Editing a minibinder against an archaeal Archease protein

The target is an Archease domain-containing protein from Candidatus Lokiarchaeota, and the binder is a 67-residue minibinder. All structures and binding effects described here are computed by a model, not measured.

Target sequence: MEKNNLFSGYEFLNHPADVWVHAWGKTFEEAIENCVYSLMETMFEGSIIESKITRDIVIEEETKGSLLVAFLSEFLYIFDTDYLIFNHVKIDPIITNSAGKIELHAKCQGEVFDQLKHIPDIEVKAITYSYLEINEEKNRTEIKIVYDI

Starting binder: MSYAEKLYELIESFIESLLVLSKALQGLSEKGHKDAKQQLEYVKKLYKKAKEYRSLVKKEIKKEKKQ

Predicted structure:
């Protein structure tokens, strides 16, 4: 289980209609990992997710904003197609590839969703660019992002 | 029904069709059909973009209800 502290975590902000998240970490990669944990909590709060299978994810995009949105959107796609849900994500350092695009490689751990074990909570319909903020400092990155429900 | 509401429903139907298509392509890709793997990646991008666009249309519907 991820635990919030000064250097790493996430929290939910007040939004009249959708889910608004503030996530932080020592690096951009860590802040994104915390976005994933916030997404799993949004969708499956109260569920215990075990590390039974591993899935590798590779995302390639033009900007950090589009990379973040595309990566989080991949989790929605994977749930819709394979019913796979996650409790752990490790993102390798993000690189610029030979095509000049930024590339994210992640190893994700979880299990297949099981109605008898897991408790669905909020359906997330899309990851959005609404109120998107990515603020990077030397040893701290903060992300704010809205999940459309 | 407004045009924005009609568009929202059309996008929802399109998203469902893309999901069905992606599952079929994933099955073909697992059987070794190389063309299916490339098409799957394209369909996944469309699926994600369609969901983003649906969210924008939802905002347009909200504006119409406030007018």
């Amino acid at each position: 289980m991820e635990k919030n502290n000064l250097f790493s975590g996430y929290e939910f902000l007040n939004h009249p209609a959708d889910v608004w998240v503030h996530a932080w970490g020592k690096t951009f990669e860590e802040a994104i990992e915390n976005c994933v944990y916030s997404l799993m909590e949004t969708m499956f709060e109260g569920s215990i997710i075990e590390s039974k299978i591993t899935r590798d994810i590779v995302i390639e995009e033009e900007t950090k904003g589009s990379l973040l949105v595309a990566f989080l959107s991949e989790f929605l796609y994977i749930f819709d197609t394979d019913y796979l849900i996650f409790n752990h994500v490790k993102i390798d350092p993000i690189i610029t590839n030979s095509a000049g695009k930024i590339e994210l490689h992640a190893k994700c751990q979880g299990e297949v969703f099981d109605q008898l074990k897991h408790i669905p909570d909020i359906e997330v319909k899309a990851i959005t660019y609404s109120y998107l903020e990515i603020n990077e400092e030397k040893n701290r990155t903060e992300i704010k992002i809205v999940y459309d429900i | 029904m407004s045009y924005a509401e009609k568009l929202y429903e059309l996008i929802e139907s399109f998203i469902e069709s893309l999901l069905v298509l992606s599952k079929a392509l994933q099955g073909l890709s697992e059987k070794g059909h190389k063309d299916a793997k490339q098409q799957l990646e394209y369909v996944k991008k469309l699926y994600k973009k369609a969901k983003e666009y649906r969210s924008l249309v939802k905002k347009e519907i909200k504006k119409e209800k406030k007018q």

The site on the target combines a helical face bearing Glu74, Tyr77 and Asp80, a stretch running from Lys125 to Ser130, and a patch around Asp18 and Asp148. The binder meets it with two helices, mainly the second. Each design is made from, and compared with, the best sequence so far, called the parent sequence. Edited positions always belong to the binder.

Design 1 changes Gln26 to Phe and Lys44 to Tyr. By the model's reckoning, this is a far weaker binder than the parent sequence, with no reliable pose. Gln26 only grazes the target, but Lys44 forms a salt bridge with target Glu74 and lies against Tyr77. Tyrosine cannot supply that charge, which may explain the loss, although the edits are not separated.

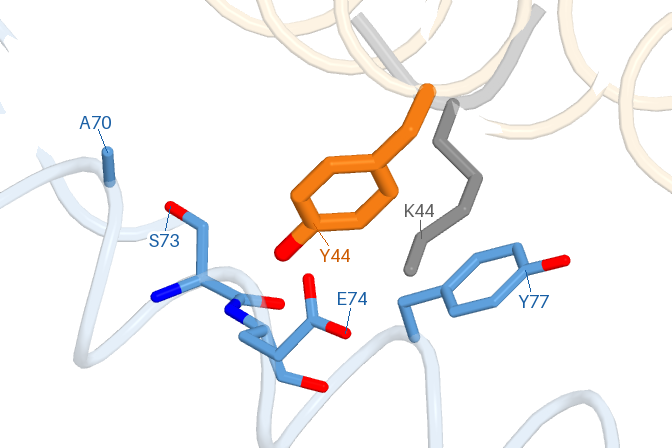
Lys44 to Tyr, overlaid on the parent pose near target Glu74 and Tyr77, with the old side chain gray, the new one orange and target residues blue. The close-ups each come from a single predicted structure, whose polar contacts are dashed; a bond that most other predictions lack is treated as absent in the text.

Design 2 changes Lys59 to His and Lys62 to Phe. Predicted affinity is similar, and the parent sequence stays. Position 59 trades a hydrogen bond to target Ser130 for one to Asp18, while position 62 loses a faint touch on Ala17. This end of the helix appears tolerant.

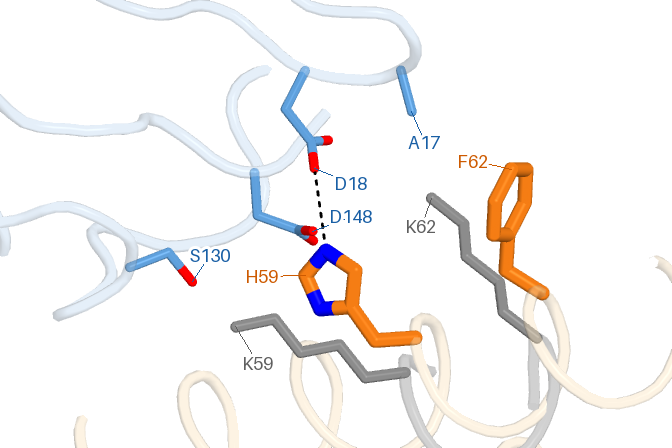
Lys59 to His and Lys62 to Phe, with target Ala17, Asp18, Ser130 and Asp148.

Design 3 changes Lys44 to Glu and Ser55 to Gly. According to the prediction, it binds far worse and cannot be placed with confidence. Glu44 would put a negative charge opposite target Glu74. Glycine gives up the serine's hydrogen bond and packing with target Asp148, and tends to loosen helices. Either edit could be responsible.

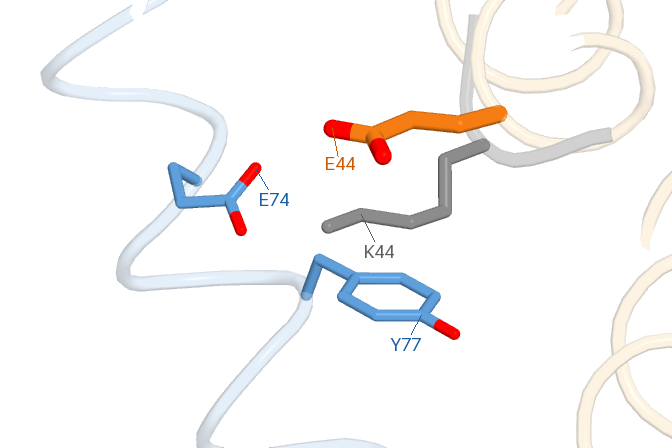
Lys44 to Glu, overlaid on the parent pose beside target Glu74 and Tyr77.

Design 4 changes Lys48 to Phe and Lys51 to Glu. The pair seems to hurt predicted binding severely, leaving the pose uncertain. In the parent sequence, Lys48 pairs with target Glu74, and Lys51 pairs with Asp80 and hydrogen-bonds to the Lys125 backbone. Removing one positive charge and reversing the other probably suits this acidic face poorly.

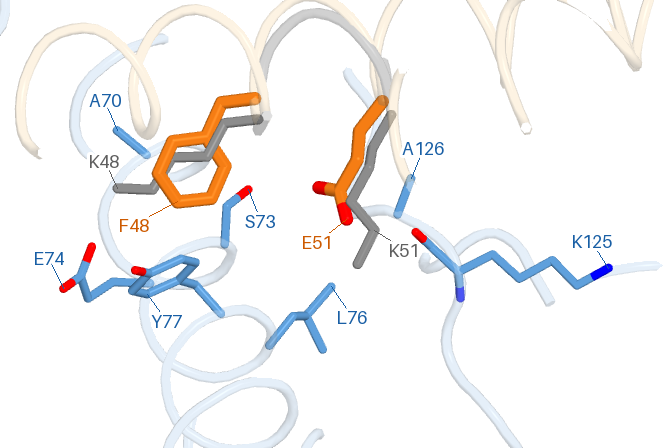
Lys48 to Phe and Lys51 to Glu, overlaid on the parent pose near target Glu74, Tyr77 and Lys125.

Design 5 changes Leu19 to Tyr and Lys23 to Gln. The model rates it a much weaker binder, without a dependable pose. The original side chains, both on the first helix, rest against target Asp80 and Thr81 respectively. A bulky tyrosine might crowd that contact, but the lost lysine could also matter.

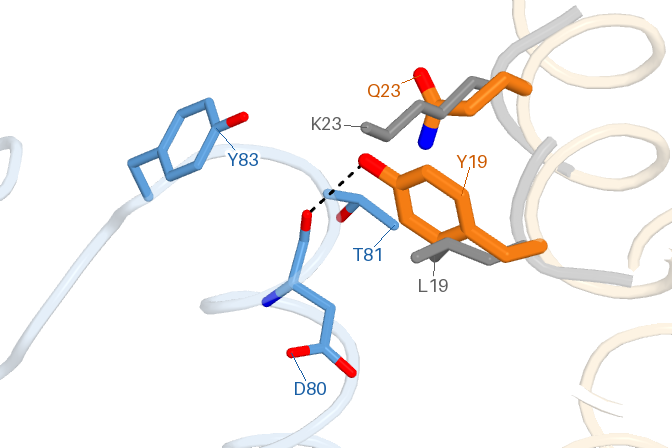
Leu19 to Tyr and Lys23 to Gln, with target Asp80, Thr81 and Tyr83.

Design 6 changes Lys44 to Arg and Arg54 to Phe. Expected affinity is far lower, and no convincing complex emerges. Arginine keeps the charge that pairs with target Glu74, though in a different shape. Phenylalanine cannot make the hydrogen bond from Arg54 to the target's Lys125 backbone, a plausible but unisolated cause.

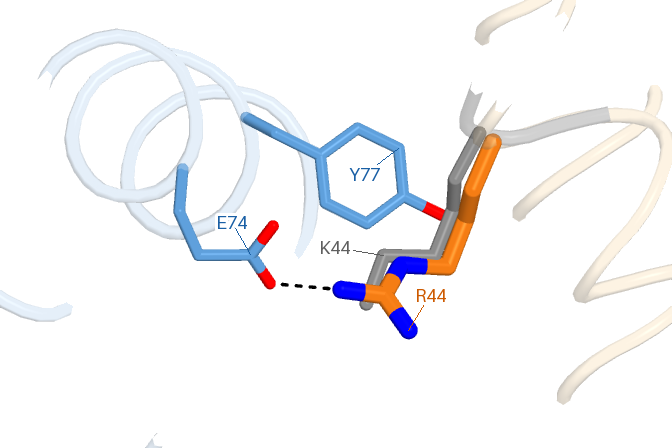
Lys44 to Arg, with target Glu74 and Tyr77.

Design 7 changes Leu19 to Ile and Arg54 to Lys. It is predicted to bind far worse, again with an unreliable pose. Both edits are conservative, and the old contacts, with target Asp80 and the Lys125 backbone, do not explain so large a drop. One possibility is that lysine lacks the reach and hydrogen-bonding geometry of arginine.

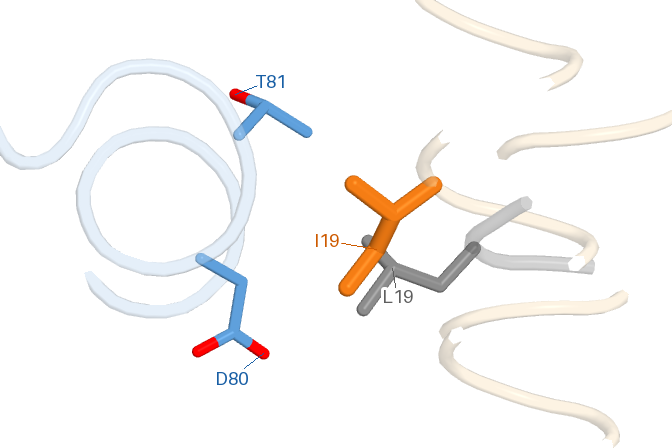
Leu19 to Ile, with target Asp80 and Thr81.

Design 8 changes Ala50 to Thr. The edit seems not to matter for computed binding and is not kept. Although position 50 is on the second helix, neither side chain makes a lasting contact with the target.

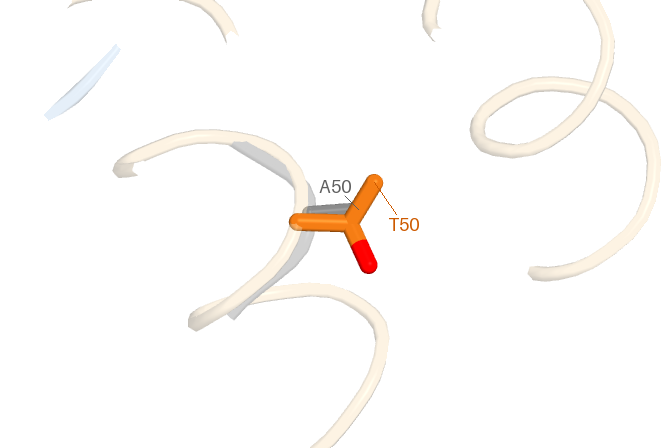
Ala50 to Thr, with no target residue near enough to be drawn.

Design 9 changes Ser55 to Ala and Lys62 to Arg. By the model's reckoning, it is a stronger binder, and it becomes the parent sequence. Ala55 gives up the hydrogen bond to target Asp148 but still packs there, and alanine favors a helix. Arg62 forms a salt bridge with target Asp18, where lysine only brushed Ala17. Either or both may account for the gain.

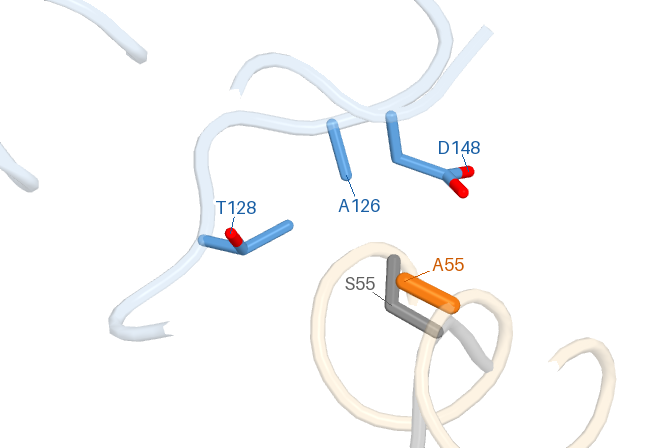
Ser55 to Ala, with target Ala126, Thr128 and Asp148.

Design 10 changes Lys49 to Leu and Arg62 to Gln. Predicted affinity is lower than that of the parent sequence. Position 49 loses its light touch on target Tyr129, and Gln62 merely skims Ala17 instead of pairing with Asp18. Each edit also removes a positive charge near a largely acidic site, so neither can be singled out.

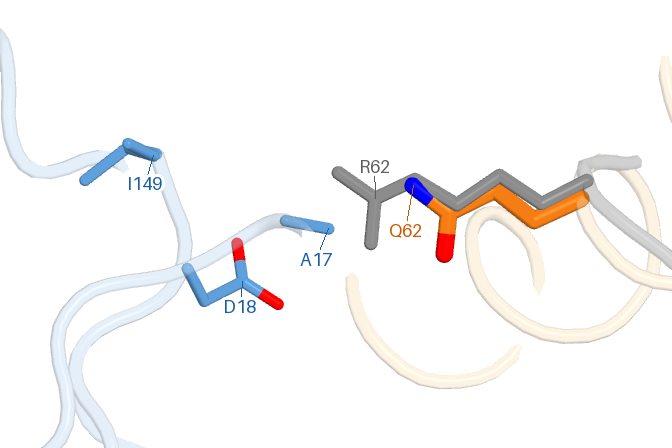
Arg62 to Gln, with target Ala17, Asp18 and Ile149.

Design 11 changes Glu52 to Ile. According to the prediction, it binds better, and the edit is carried forward. Both side chains pack against target Tyr129. Isoleucine probably suits the aromatic ring better, offering a nonpolar surface without the cost of partly burying a charge.

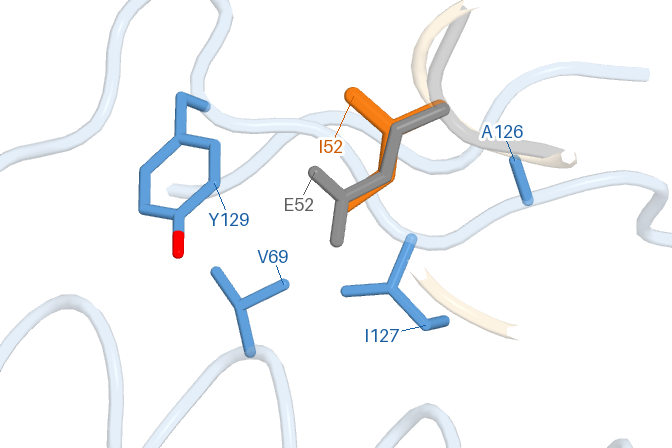
Glu52 to Ile, with target Val69, Ala126, Ile127 and Tyr129.

Design 12 changes Arg54 to Gln. This seems to hurt predicted binding. The shorter glutamine loses the hydrogen bond to the target's Lys125 backbone, and although binder Lys51 regains its own bond there, that apparently does not compensate. Together with designs 6 and 7, this suggests that the position needs arginine specifically.

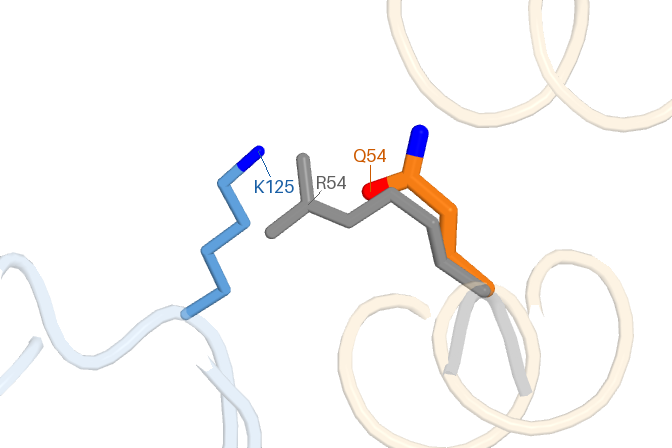
Arg54 to Gln, with target Lys125.

Design 13 changes Tyr47 to Ile and Lys51 to Glu. The model judges it a far weaker binder and finds no trustworthy pose. Tyr47 lies against target Tyr77 and hydrogen-bonds to Asp80, which also pairs with Lys51. The edits remove these polar links and, as in design 4, set a likely repulsive glutamate near Asp80.

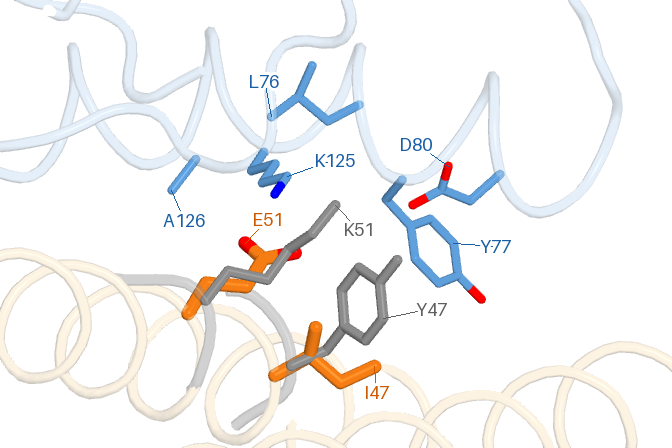
Tyr47 to Ile and Lys51 to Glu, overlaid on the parent pose near target Leu76, Tyr77 and Asp80.

Design 14 changes Arg62 to Ser. Computed affinity is similar, so arginine stays. In the current parent sequence, Arg62 only grazes target Ala17, and serine makes no lasting contact. The Asp18 salt bridge thus looks intermittent and dispensable, which cautions against crediting it for design 9 or blaming its loss for design 10.

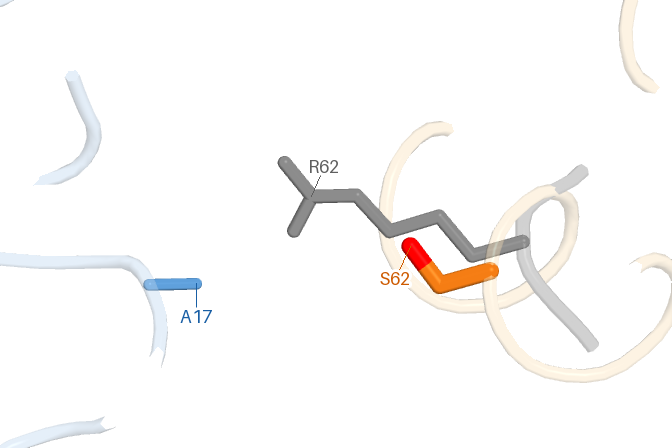
Arg62 to Ser, with target Ala17.

Design 15 changes Lys48 to Ile. It is predicted to bind worse than the parent sequence. Lys48 packs on target Ser73 and Glu74, forms a salt bridge with Glu74 and hydrogen-bonds to the Ala70 backbone. Isoleucine keeps only the Ser73 packing, while binder Lys44 gains packing on Glu74. The charged tip of Lys48 is probably what is missed.

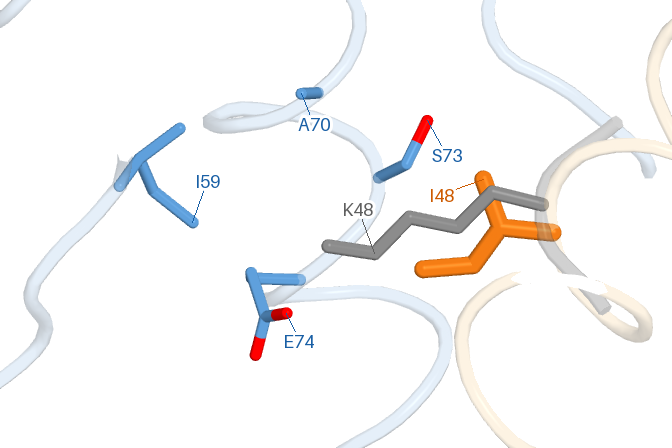
Lys48 to Ile, with target Ala70, Ser73 and Glu74.

Design 16 changes Tyr8 to Asp and Tyr47 to Phe. The pair seems very damaging to predicted binding, and the pose becomes uncertain. Phe47 retains a ring that could meet target Tyr77 but lacks the hydroxyl that bonds to Asp80. Tyr8 only brushes target Lys125, yet an aspartate there might destabilize the binder, so the hydroxyl is not the only suspect.

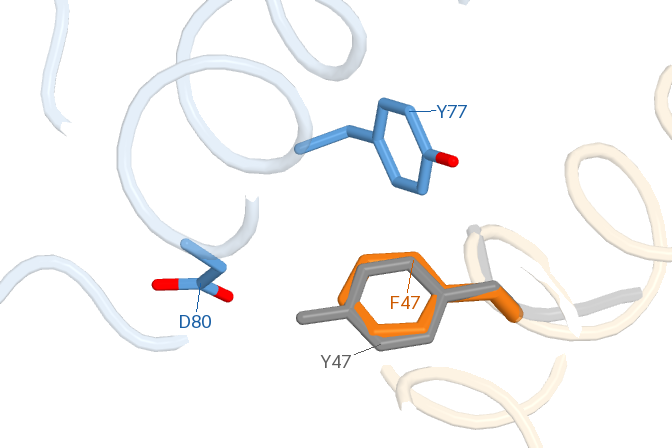
Tyr47 to Phe, with target Tyr77 and Asp80.

Design 17 changes Leu19 to Val and Leu56 to Glu. By the model's reckoning, it is a stronger binder, and both edits enter the parent sequence. Val19 still packs on target Asp80, while position 56 has no lasting target contact before or after. Binder Tyr47 gains hydrogen bonds to the backbone of target Leu76 and Tyr77, and Lys51 to that of Lys125. The smaller valine may let the helices settle closer, though Glu56 could contribute indirectly.

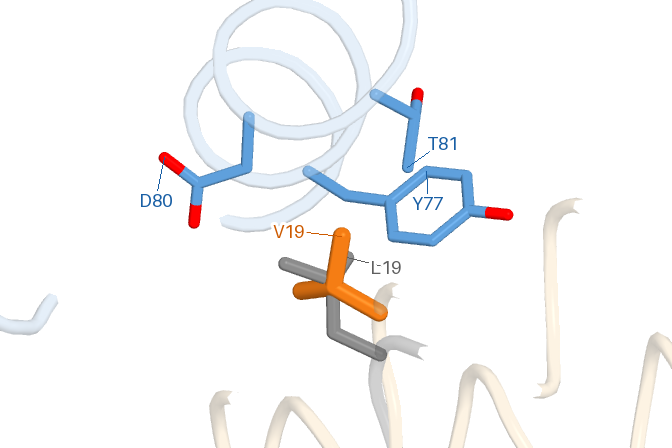
Leu19 to Val, with target Tyr77, Asp80 and Thr81.

Design 18 changes Ser2 to Thr and Lys48 to Ile. Predicted affinity is lower, and neither edit is kept. Position 2 stays off the interface. Ile48 packs on target Ala70 and Ser73 but again forfeits the Glu74 salt bridge and the Ala70 hydrogen bond. Val19 also loses contact with target Asp80, and Tyr47 its bond to Leu76. Design 15 points to Ile48 as the likely cause.

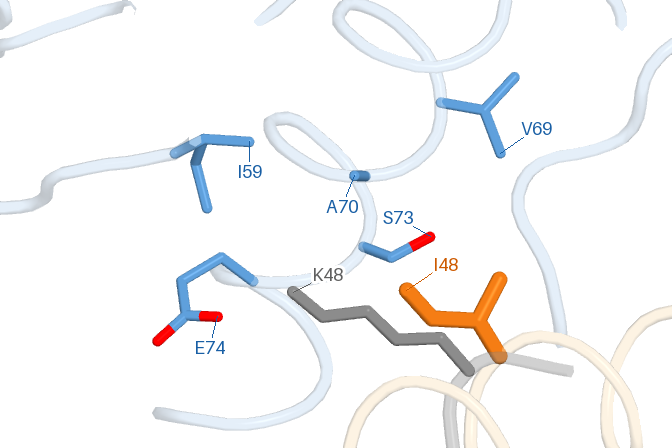
Lys48 to Ile, with target Val69, Ala70, Ser73 and Glu74.

The best sequence overall is design 17, predicted to bind far better than the start, with a confidently modelled interface. It carries Leu19 to Val, Glu52 to Ile, Ser55 to Ala, Leu56 to Glu and Lys62 to Arg.

Final binder: MSYAEKLYELIESFIESLVVLSKALQGLSEKGHKDAKQQLEYVKKLYKKAKIYRAEVKKEIRKEKKQ

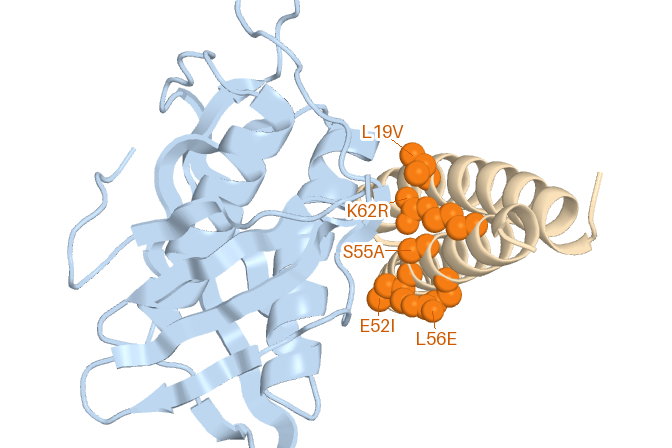
The final complex, with the target pale blue, the binder pale orange and side chains that differ from the start as orange spheres.

For this target, the predictions favor a binder that presents positive charges to the acidic residues: Lys44 and Lys48 to Glu74, Lys51 to Asp80, and Lys58, which was never edited, to Asp18 and Asp148. They favor Tyr47 for its ring and hydroxyl at target Tyr77 and Asp80, Arg54 for reaching the Lys125 backbone, and nonpolar Ile52 against Tyr129. On the first helix, Ser22 and Lys23 add hydrogen bonds to target Tyr77 and Thr81. Small side chains, Val19 and Ala55, fit well, although each arrived with another edit. Positions 50, 59 and 62 look tolerant.

The clearest changes to avoid, each predicted to weaken binding on its own, are isoleucine at 48 and glutamine at 54. Paired edits also argue against acidic residues at 44 or 51, a bulky ring at 19, and losing the hydroxyl at 47.